The target is a cAMP-binding protein from Caenispirillum.

Target sequence: MSTSDTTSSAAPSAAVLAEALAHHPFFHDLPAPALERLAACAREARFDAGTQIFHAGGDADGFFVIRQGTVRVESKRPGSAGPAVLQTLHEGEILGWSWLTPPYRWAFDARAVGPTRVIALGGACLRAAFEADPLLGYRLVTRFAGVMGERLRAAHMRMLELDDGG

Starting binder sequence: MEELEKQLELIVDIYDEGILILDELRERRKKDKDDPEEDEKLKKKFDDQVDKIEKLVDDFEDKFEKKN

Predicted starting complex, target first:
């Protein structure tokens, strides 16, 4: 469930969201105008335990910053043995980059393990922001690439610890 | 953005293959398979994926600096 509707309400203002993004490591050192552009694309969202946040093949319309909770990235297994849990993501981690590359569809499922709160950033809004500020686009894409590299290294290290224990 | 998009596609492909390799290693452990040679091959494949993505990230940073 995502929307680019950020109209005024009792929900957090763009200024509050910009400050929250500014304190998150993924957005470290972005200038204030860039943070304001990103905050204009942002909204808070909540998911109950067990909720499927997105599914493989669904339209990838942005990404998420996990503020509280745990998300499993899953792949369906042939033969109904239950889903393969490919990654487990926690507070402070970025979820979703399929919105950046064709065909702009999620490659895997994402499911909230327990109650989960996120900042959701809308893809169409982000693309418009990148057109207005191409340097912001380059910076974020580079950071997504870095996250993928770090996540693979971390997962590999965890797997090696389990092997070593065996 | 089109050139960046194609490079990012490659990075995403390398990442996706990597997590599937890790899933295979995890499944072998669950089934208590005792084949150290196959495990070593899968671990090497994963190491290669990490090396590839690191090089591509470095390329991203180099291109970004050149365009600035």
């Amino acid at each position: 469930m995502s929307t680019s509707d950020t109209t005024s309400s009792a929900a957090p203002s763009a200024a509050v969201l910009a400050e929250a993004l500014a304190h998150h490591p993924f957005f470290h050192d972005l200038p204030a105008p860039a943070l304001e552009r990103l905050a204009a694309c942002a909204r808070e969202a909540r998911f109950d335990a067990g909720t499927q946040i997105f599914h493989a093949g669904g339209d990838a319309d942005g990404f998420f910053v996990i503020r509280q909770g745990t998300v499993r990235v899953e792949s369906k297994r042939p033969g109904s043995a239950g889903p393969a849990v490919l990654q487990t993501l926690h507070e402070g981690e970025i979820l979703g980059w399929s919105w950046l590359t064709p065909p702009y569809r999620w490659a895997f499922d994402a499911r909230a393990v327990g109650p989960t709160r996120v900042i959701a950033l809308g893809g169409a809004c982000l693309r418009a922001a990148f057109e207005a500020d191409p340097l912001l686009g380059y910076r974020l894409v580079t950071r997504f690439a870095g996250v993928m590299g770090e996540r693979l290294r971390a997962a590999h290290m965890r797997m090696l610890e389990l092997d070593d224990g065996g | 953005m089109e050139e960046l998009e194609k490079q990012l596609e490659l990075i995403v492909d390398i990442y996706d293959e990597g997590i599937l390799i890790l899933d295979e290693l995890r499944e072998r452990r669950k089934k208590d398979k005792d084949d150290p040679e196959e495990d070593e091959k899968l671990k090497k494949k994963f190491d290669d994926q990490v090396d590839k993505i690191e090089k591509l990230v470095d390329d991203f940073e180099d291109k970004f600096e050149k365009k600035n």

All structures here are computed, and each effect reflects how a predictive model rates the interface rather than anything measured.

## Mutant 1

Binder M1 rests on target Y138, and binder D16 on target F108. What happens when M1Y and D16W make both aromatic?

The modelled interface deteriorates. W16 adds target V73 to its contacts, while Y1 only grazes target F130 and Y138. Extra bulk does not pay here, though either substitution could be responsible.

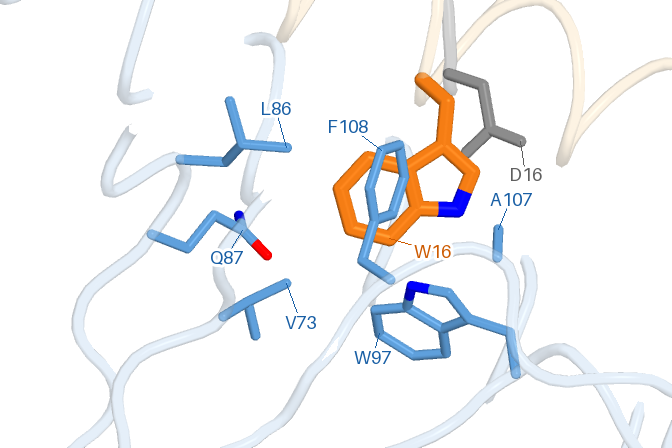
D16W near target V73 and F108, with the old side chain gray, the new one orange and target residues blue. Dashes in these pictures mark polar contacts in a single prediction; the text counts only contacts that most of the models share.

## Mutant 2

Binder Y15 lies against target W97, M148, R151 and L152. How does Y15K fare?

The predicted loss is large, and the binder has no reliable placement. Lysine probably cannot replace the ring's broad packing surface, and it would bring positive charge near target R151.

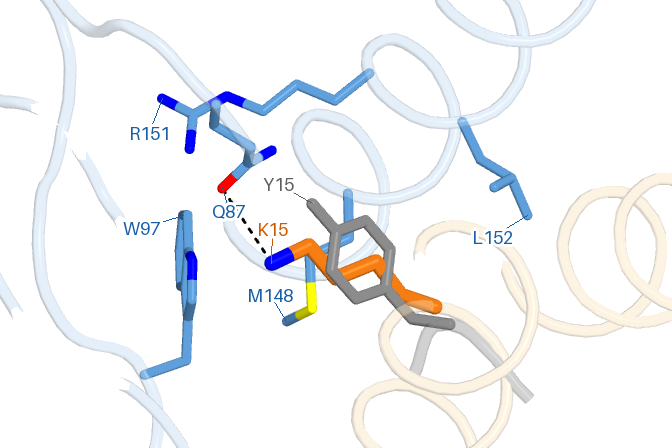
Y15K with target W97, M148, R151 and L152.

## Mutant 3

What does L8F do, given that binder L8 touches target L100, T101 and V141?

The modelled interaction gets stronger, and this mutant becomes the parent sequence. F8 keeps those contacts and reaches target F144, A145 and M148. The ring likely fills a hydrophobic pocket that leucine only partly occupies.

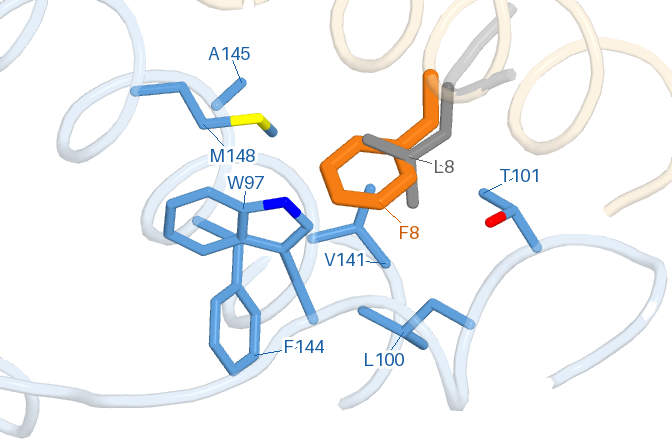
L8F among target L100, V141, F144 and M148.

## Mutant 4

Binder F8 occupies that pocket, E9 touches target T101 and P102, L20 covers target L86 and F108, and R26 brushes target V85 and L86. What follows from F8Y, E9M, L20Q and R26K?

A large predicted loss follows. Y8 gives up target T101 and A145, M9 loses P102, Q20 merely skims F108, and K26 finds no stable partner. Adding polar groups at two hydrophobic sites is a plausible cause.

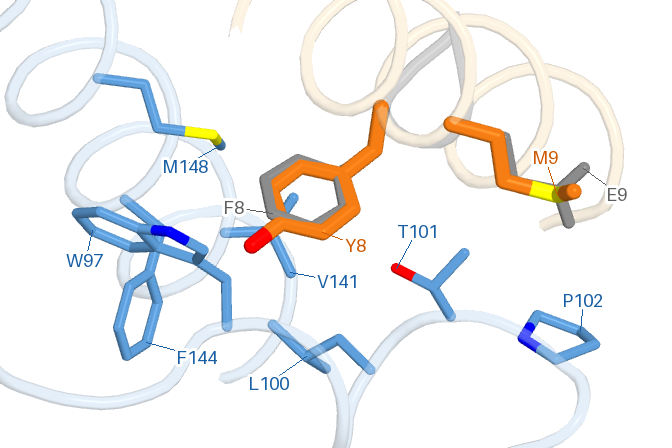
F8Y and E9M near target L100, T101, P102 and F144.

## Mutant 5

Besides packing, binder Y15 hydrogen-bonds to target Q87. Binder L22 touches target M159, R26 makes only light contact, and E24 has no lasting partner. How do Y15S, L22F, E24R and R26K change things?

The modelled interaction gets much weaker. S15 hydrogen-bonds to target R151 and the M148 backbone but loses Q87, W97 and L152. F22 adds target A155 and R158, while R24 and K26 offer little. The new hydrogen bonds seem a poor exchange for the ring.

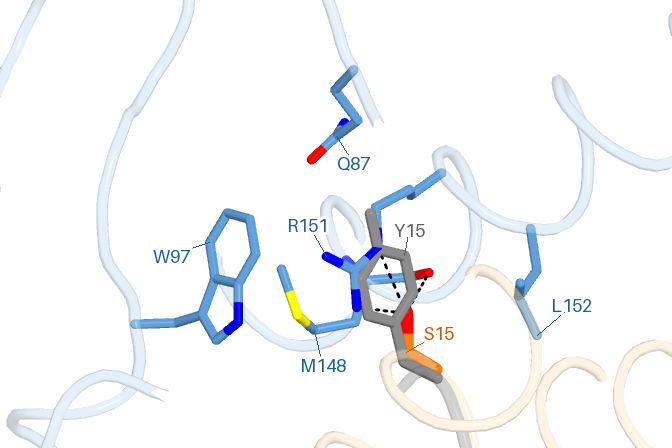
Y15S with target Q87, W97, M148 and R151.

## Mutant 6

Binder D23 forms a salt bridge with target R77 and touches L86, which binder R26 brushes. Binder I53 meets target M148, G149 and L152, and binder F64 meets target L135, Y138 and R139. What comes of D23Y, R26V, I53D and F64T?

The modelled interface deteriorates sharply. Y23 hydrogen-bonds to target R77 and packs against A84 and L86, but V26 disengages, D53 retains only L152, and T64 trades its packing for a hydrogen bond to T142. Placing a charge on the nonpolar surface at binder position 53 may be especially costly.

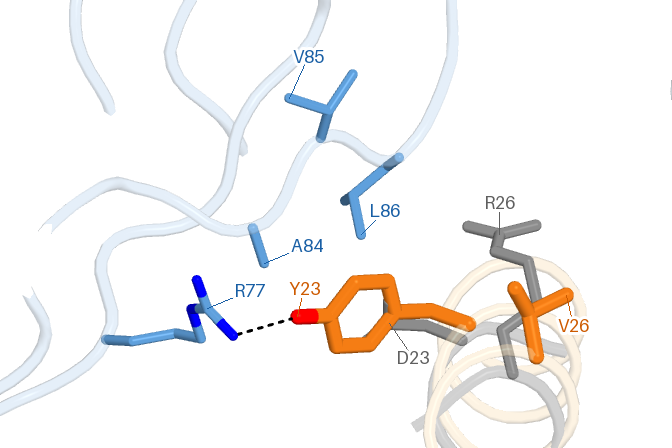
D23Y and R26V near target R77, A84, V85 and L86.

## Mutant 7

With binder F8 in its pocket, L22 on target M159, E61 on target T142 and F64 on target Y138 and its neighbours, what is the effect of F8A, L22I, E61T and F64N?

There is a large predicted loss. I22 still meets target M159, but A8, T61 and N64 make only glancing contacts. Removing two aromatic rings probably leaves too little hydrophobic surface buried.

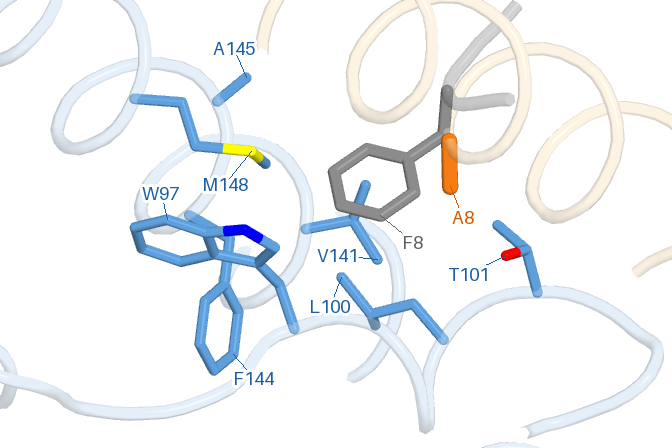
A close-up of F8A with target L100, T101, V141 and F144.

## Mutant 8

Binder L4 touches target Y138, and binder D23 pairs with target R77 beside L86. What do L4F and D23W bring?

They bring a predicted gain, and both enter the parent sequence. F4 touches target Y138 and V141, while W23 lies against R77, A84 and L86. Broader packing appears to outweigh the lost salt bridge, although the credit cannot be divided between the two.

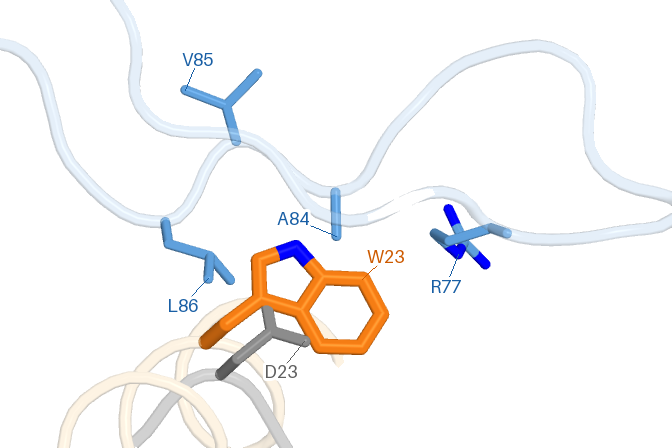
D23W beside target R77, A84 and L86.

## Mutant 9

Binder E9 touches target T101 and P102, Y15 lies between target W97 and R151, and E27 and K31 sit near target R77. How does the binder respond to E9A, Y15R, E27D and K31L?

The modelled interaction becomes far weaker, with no dependable bound arrangement. K31L removes a like charge near target R77, but Y15R is the main suspect, since another positive residue at binder position 15 causes a large loss alone.

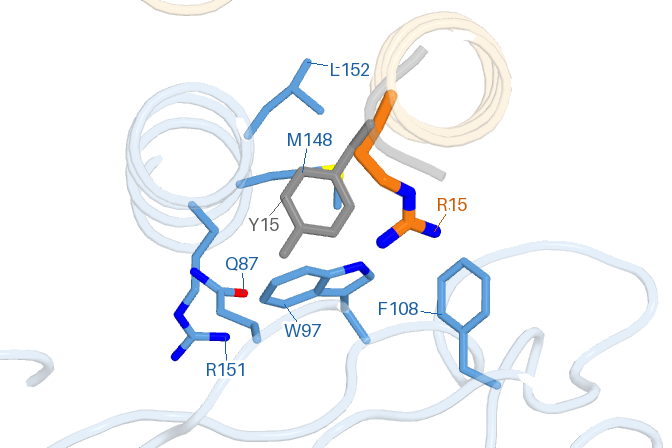
Y15R with target Q87, W97, M148 and R151.

## Mutant 10

Binder D16 rests against target F108. What does removing its charge with D16N do?

The modelled interface is essentially unchanged, and the parent sequence keeps D16. The similarly shaped N16 makes the same contact, suggesting that the charge matters little.

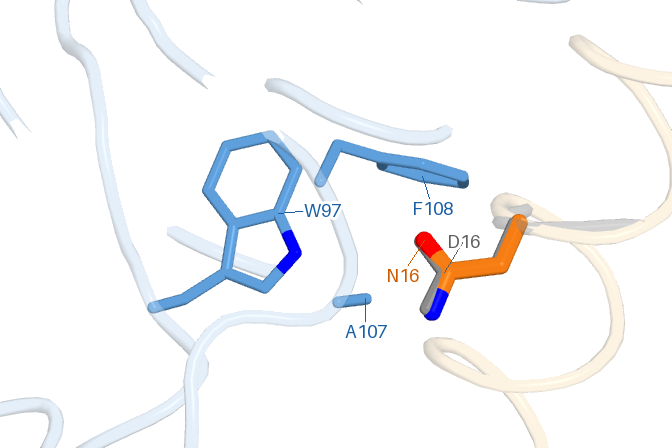
D16N beside target F108.

## Mutant 11

The binder's last residue, N68, grazes target L135. What is the effect of N68Q?

The prediction holds level, so N68 stays. Q68 settles against target L135, and binder E54 gains a salt bridge with target R153. The new contacts are perhaps too exposed to contribute much.

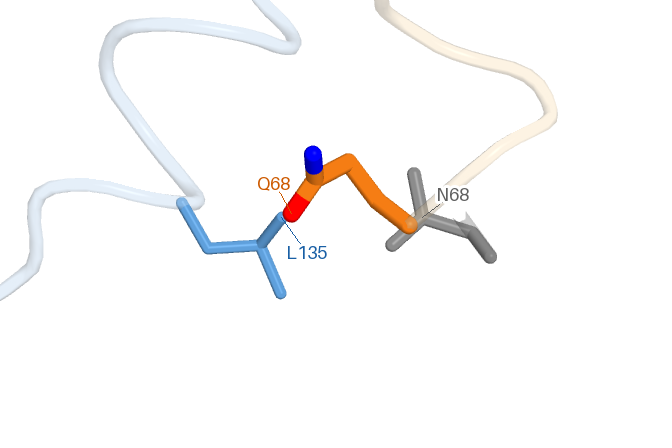
N68Q beside target L135.

## Mutant 12

Binder I53 sits over target M148, G149 and L152. How does the larger side chain of I53F fare?

The modelled interface deteriorates. F53 touches the same residues, but contacts shift elsewhere, with binder I11 leaving target A145 and binder I19 leaving target F108. The ring may be too bulky here, nudging the binder's first helix out of position.

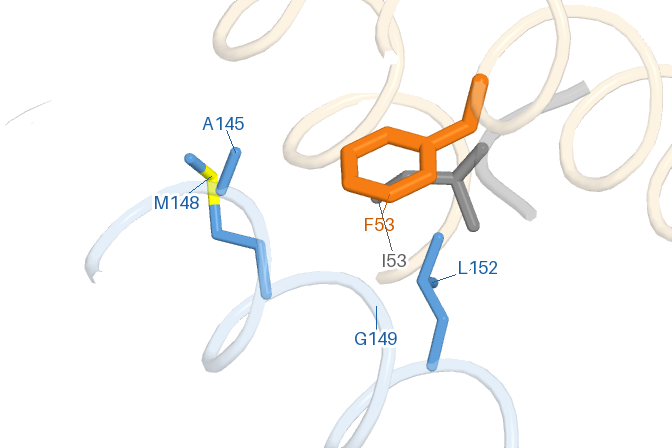
I53F with target M148, G149 and L152.

## Mutant 13

Binder F8 and Y15 both reach target M148, L25 skims target M159, and F60 covers target V141, T142 and A145. What results from F8V, Y15V, L25V and F60Q?

The result is a large predicted loss, with no trustworthy placement of the binder. Valine is hydrophobic, but probably too short to fill the spaces left at binder positions 8 and 15.

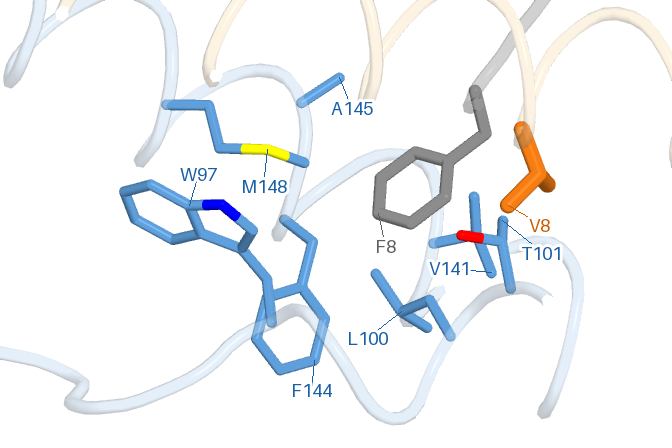
F8V with target L100, V141, F144 and M148.

## Mutant 14

Binder I19 touches target L86, Q87 and F108, and binder L22 brushes target A155 and M159. Binder I53 and F60 lie along the target helix from V141 to L152. What do I19L, L22F, I53L and F60L do together?

The modelled interface improves, and all four join the parent sequence. F22 rests on target A155, yet L19 loses F108, L53 loses M148, and L60 only grazes T142 and A145. These contacts do not explain the gain, and no single substitution can claim it.

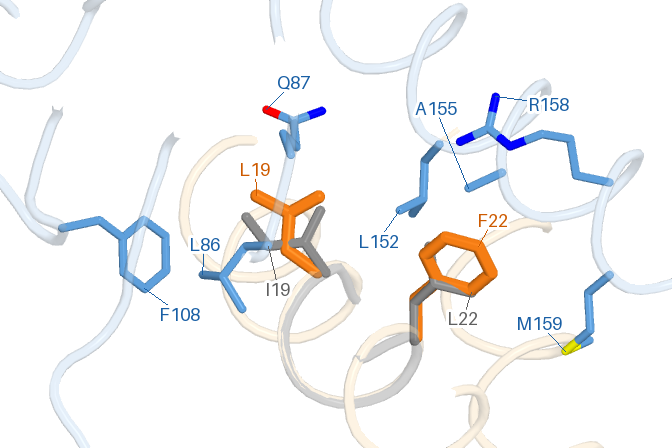
I19L and L22F near target L86, Q87, A155 and M159.

## Mutant 15

Binder G18, V50 and L53 surround target L152, with V50 also on H156 and L53 on G149. Binder R26 now hydrogen-bonds to the backbone of target V85 and L86. What follows from G18K, R26M, V50I and L53I?

The modelled interaction weakens greatly. K18, I50 and I53 all touch target L152, while binder F46 loses that contact. M26 meets target L162 but cannot make arginine's hydrogen bonds. Crowding and the missing bonds may both contribute.

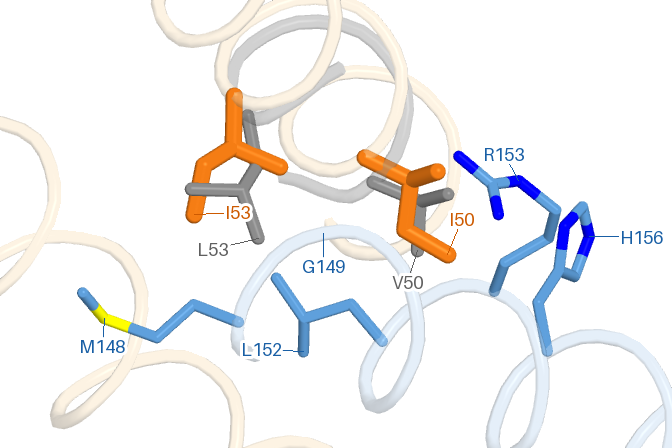
V50I and L53I near target G149, L152 and H156.

## Mutant 16

Binder F4 touches target Y138 and V141, F8 fills its pocket, K43 forms a salt bridge with target D163, and N68 touches target L135. How do F4L, F8Y, K43E and N68M fare?

They give a predicted loss. L4 and M68 keep the old contacts, and Y8 hydrogen-bonds to the backbone of target W97 but loses A145. E43 puts a negative charge beside target D163, so repulsion is a likely contributor.

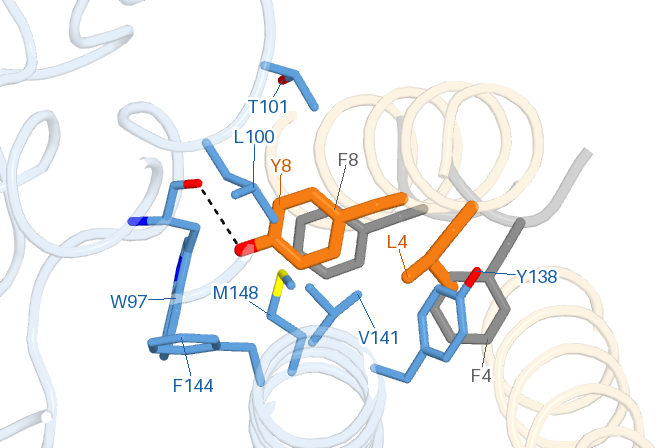
F8Y and F4L near target W97, Y138, V141 and F144.

## Mutant 17

Binder F4 lies on target Y138 and V141, and W23 on target R77, A84 and L86. Binder F46 spans target L152, A155, H156 and M159, while binder D47 hydrogen-bonds to H156. What happens with F4L, W23D, F46L and D47T?

The modelled interaction gets weaker. L4 and T47 preserve their partners, D23 restores the salt bridge but loses target A84, and L46 loses L152 and A155. Again, ring packing seems worth more than the charge pair.

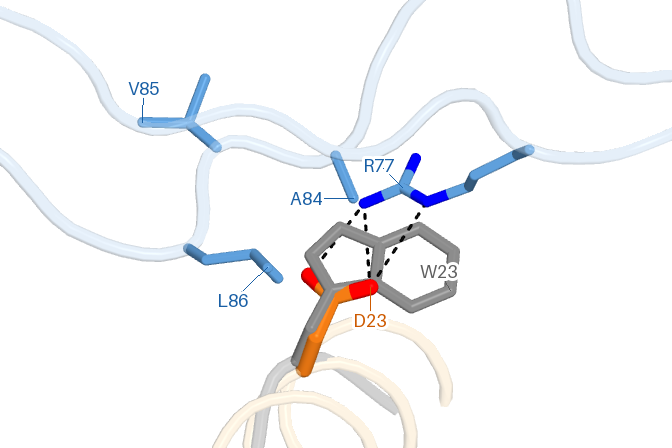
W23D beside target R77, A84 and L86.

## Mutant 18

Binder F8 reaches target F144 and M148 in its pocket, and binder L20 covers target L86 and F108. What is the effect of F8I and L20I?

The modelled interface deteriorates. I8 retains only target T101 and V141, and I20 only F108. Isoleucine branches close to the backbone and probably lacks the reach these sites need.

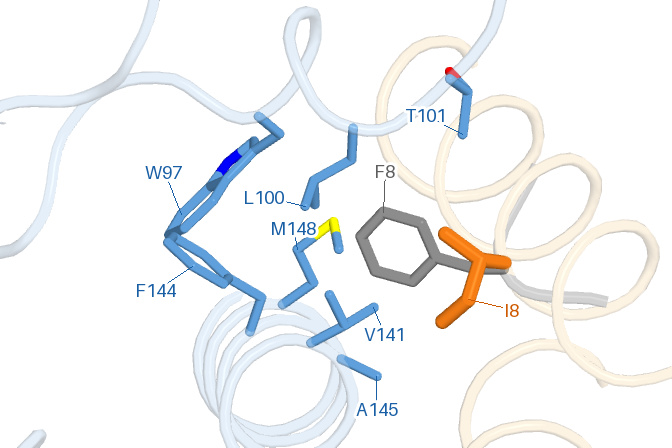
F8I with target T101, V141, F144 and M148.

## What the target wants

The best design is mutant 14, which carries L4F, L8F, I19L, L22F, D23W, I53L and F60L and shows a large predicted gain over the start.

Final binder sequence: MEEFEKQFELIVDIYDEGLLIFWELRERRKKDKDDPEEDEKLKKKFDDQVDKLEKLVDDLEDKFEKKN

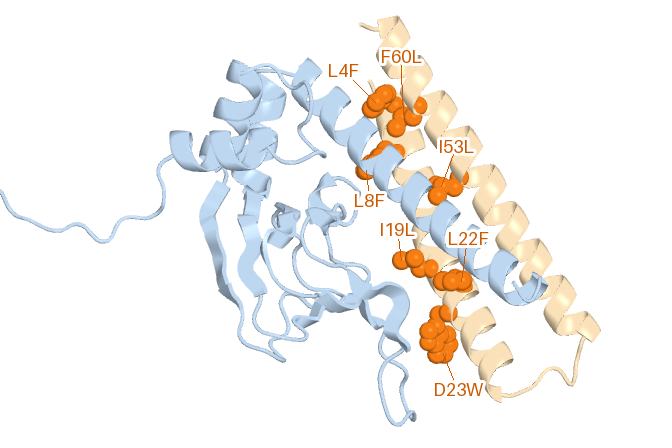
The final complex, with the target pale blue, the binder pale orange and side chains that differ from the start as orange spheres.

The predictions favor two aromatic anchors on the binder: F8 in the pocket lined by target L100, V141, F144 and M148, and Y15 against target W97, M148, R151 and L152. Both are supported by single substitutions, as is the preference for an aliphatic residue over phenylalanine at binder position 53.

Combined substitutions suggest, less firmly, keeping rings at binder positions 4, 23, 46 and 64, leucine at 20, R26 for hydrogen bonds to the target backbone, and K43 opposite target D163. Binder positions 16 and 68 tolerate conservative changes.

The predictions argue against shrinking either anchor, placing positive charge at binder position 15, or placing negative charge at 43 or 53. Overall, they favor well-fitted hydrophobic packing over polar contacts gained at its expense.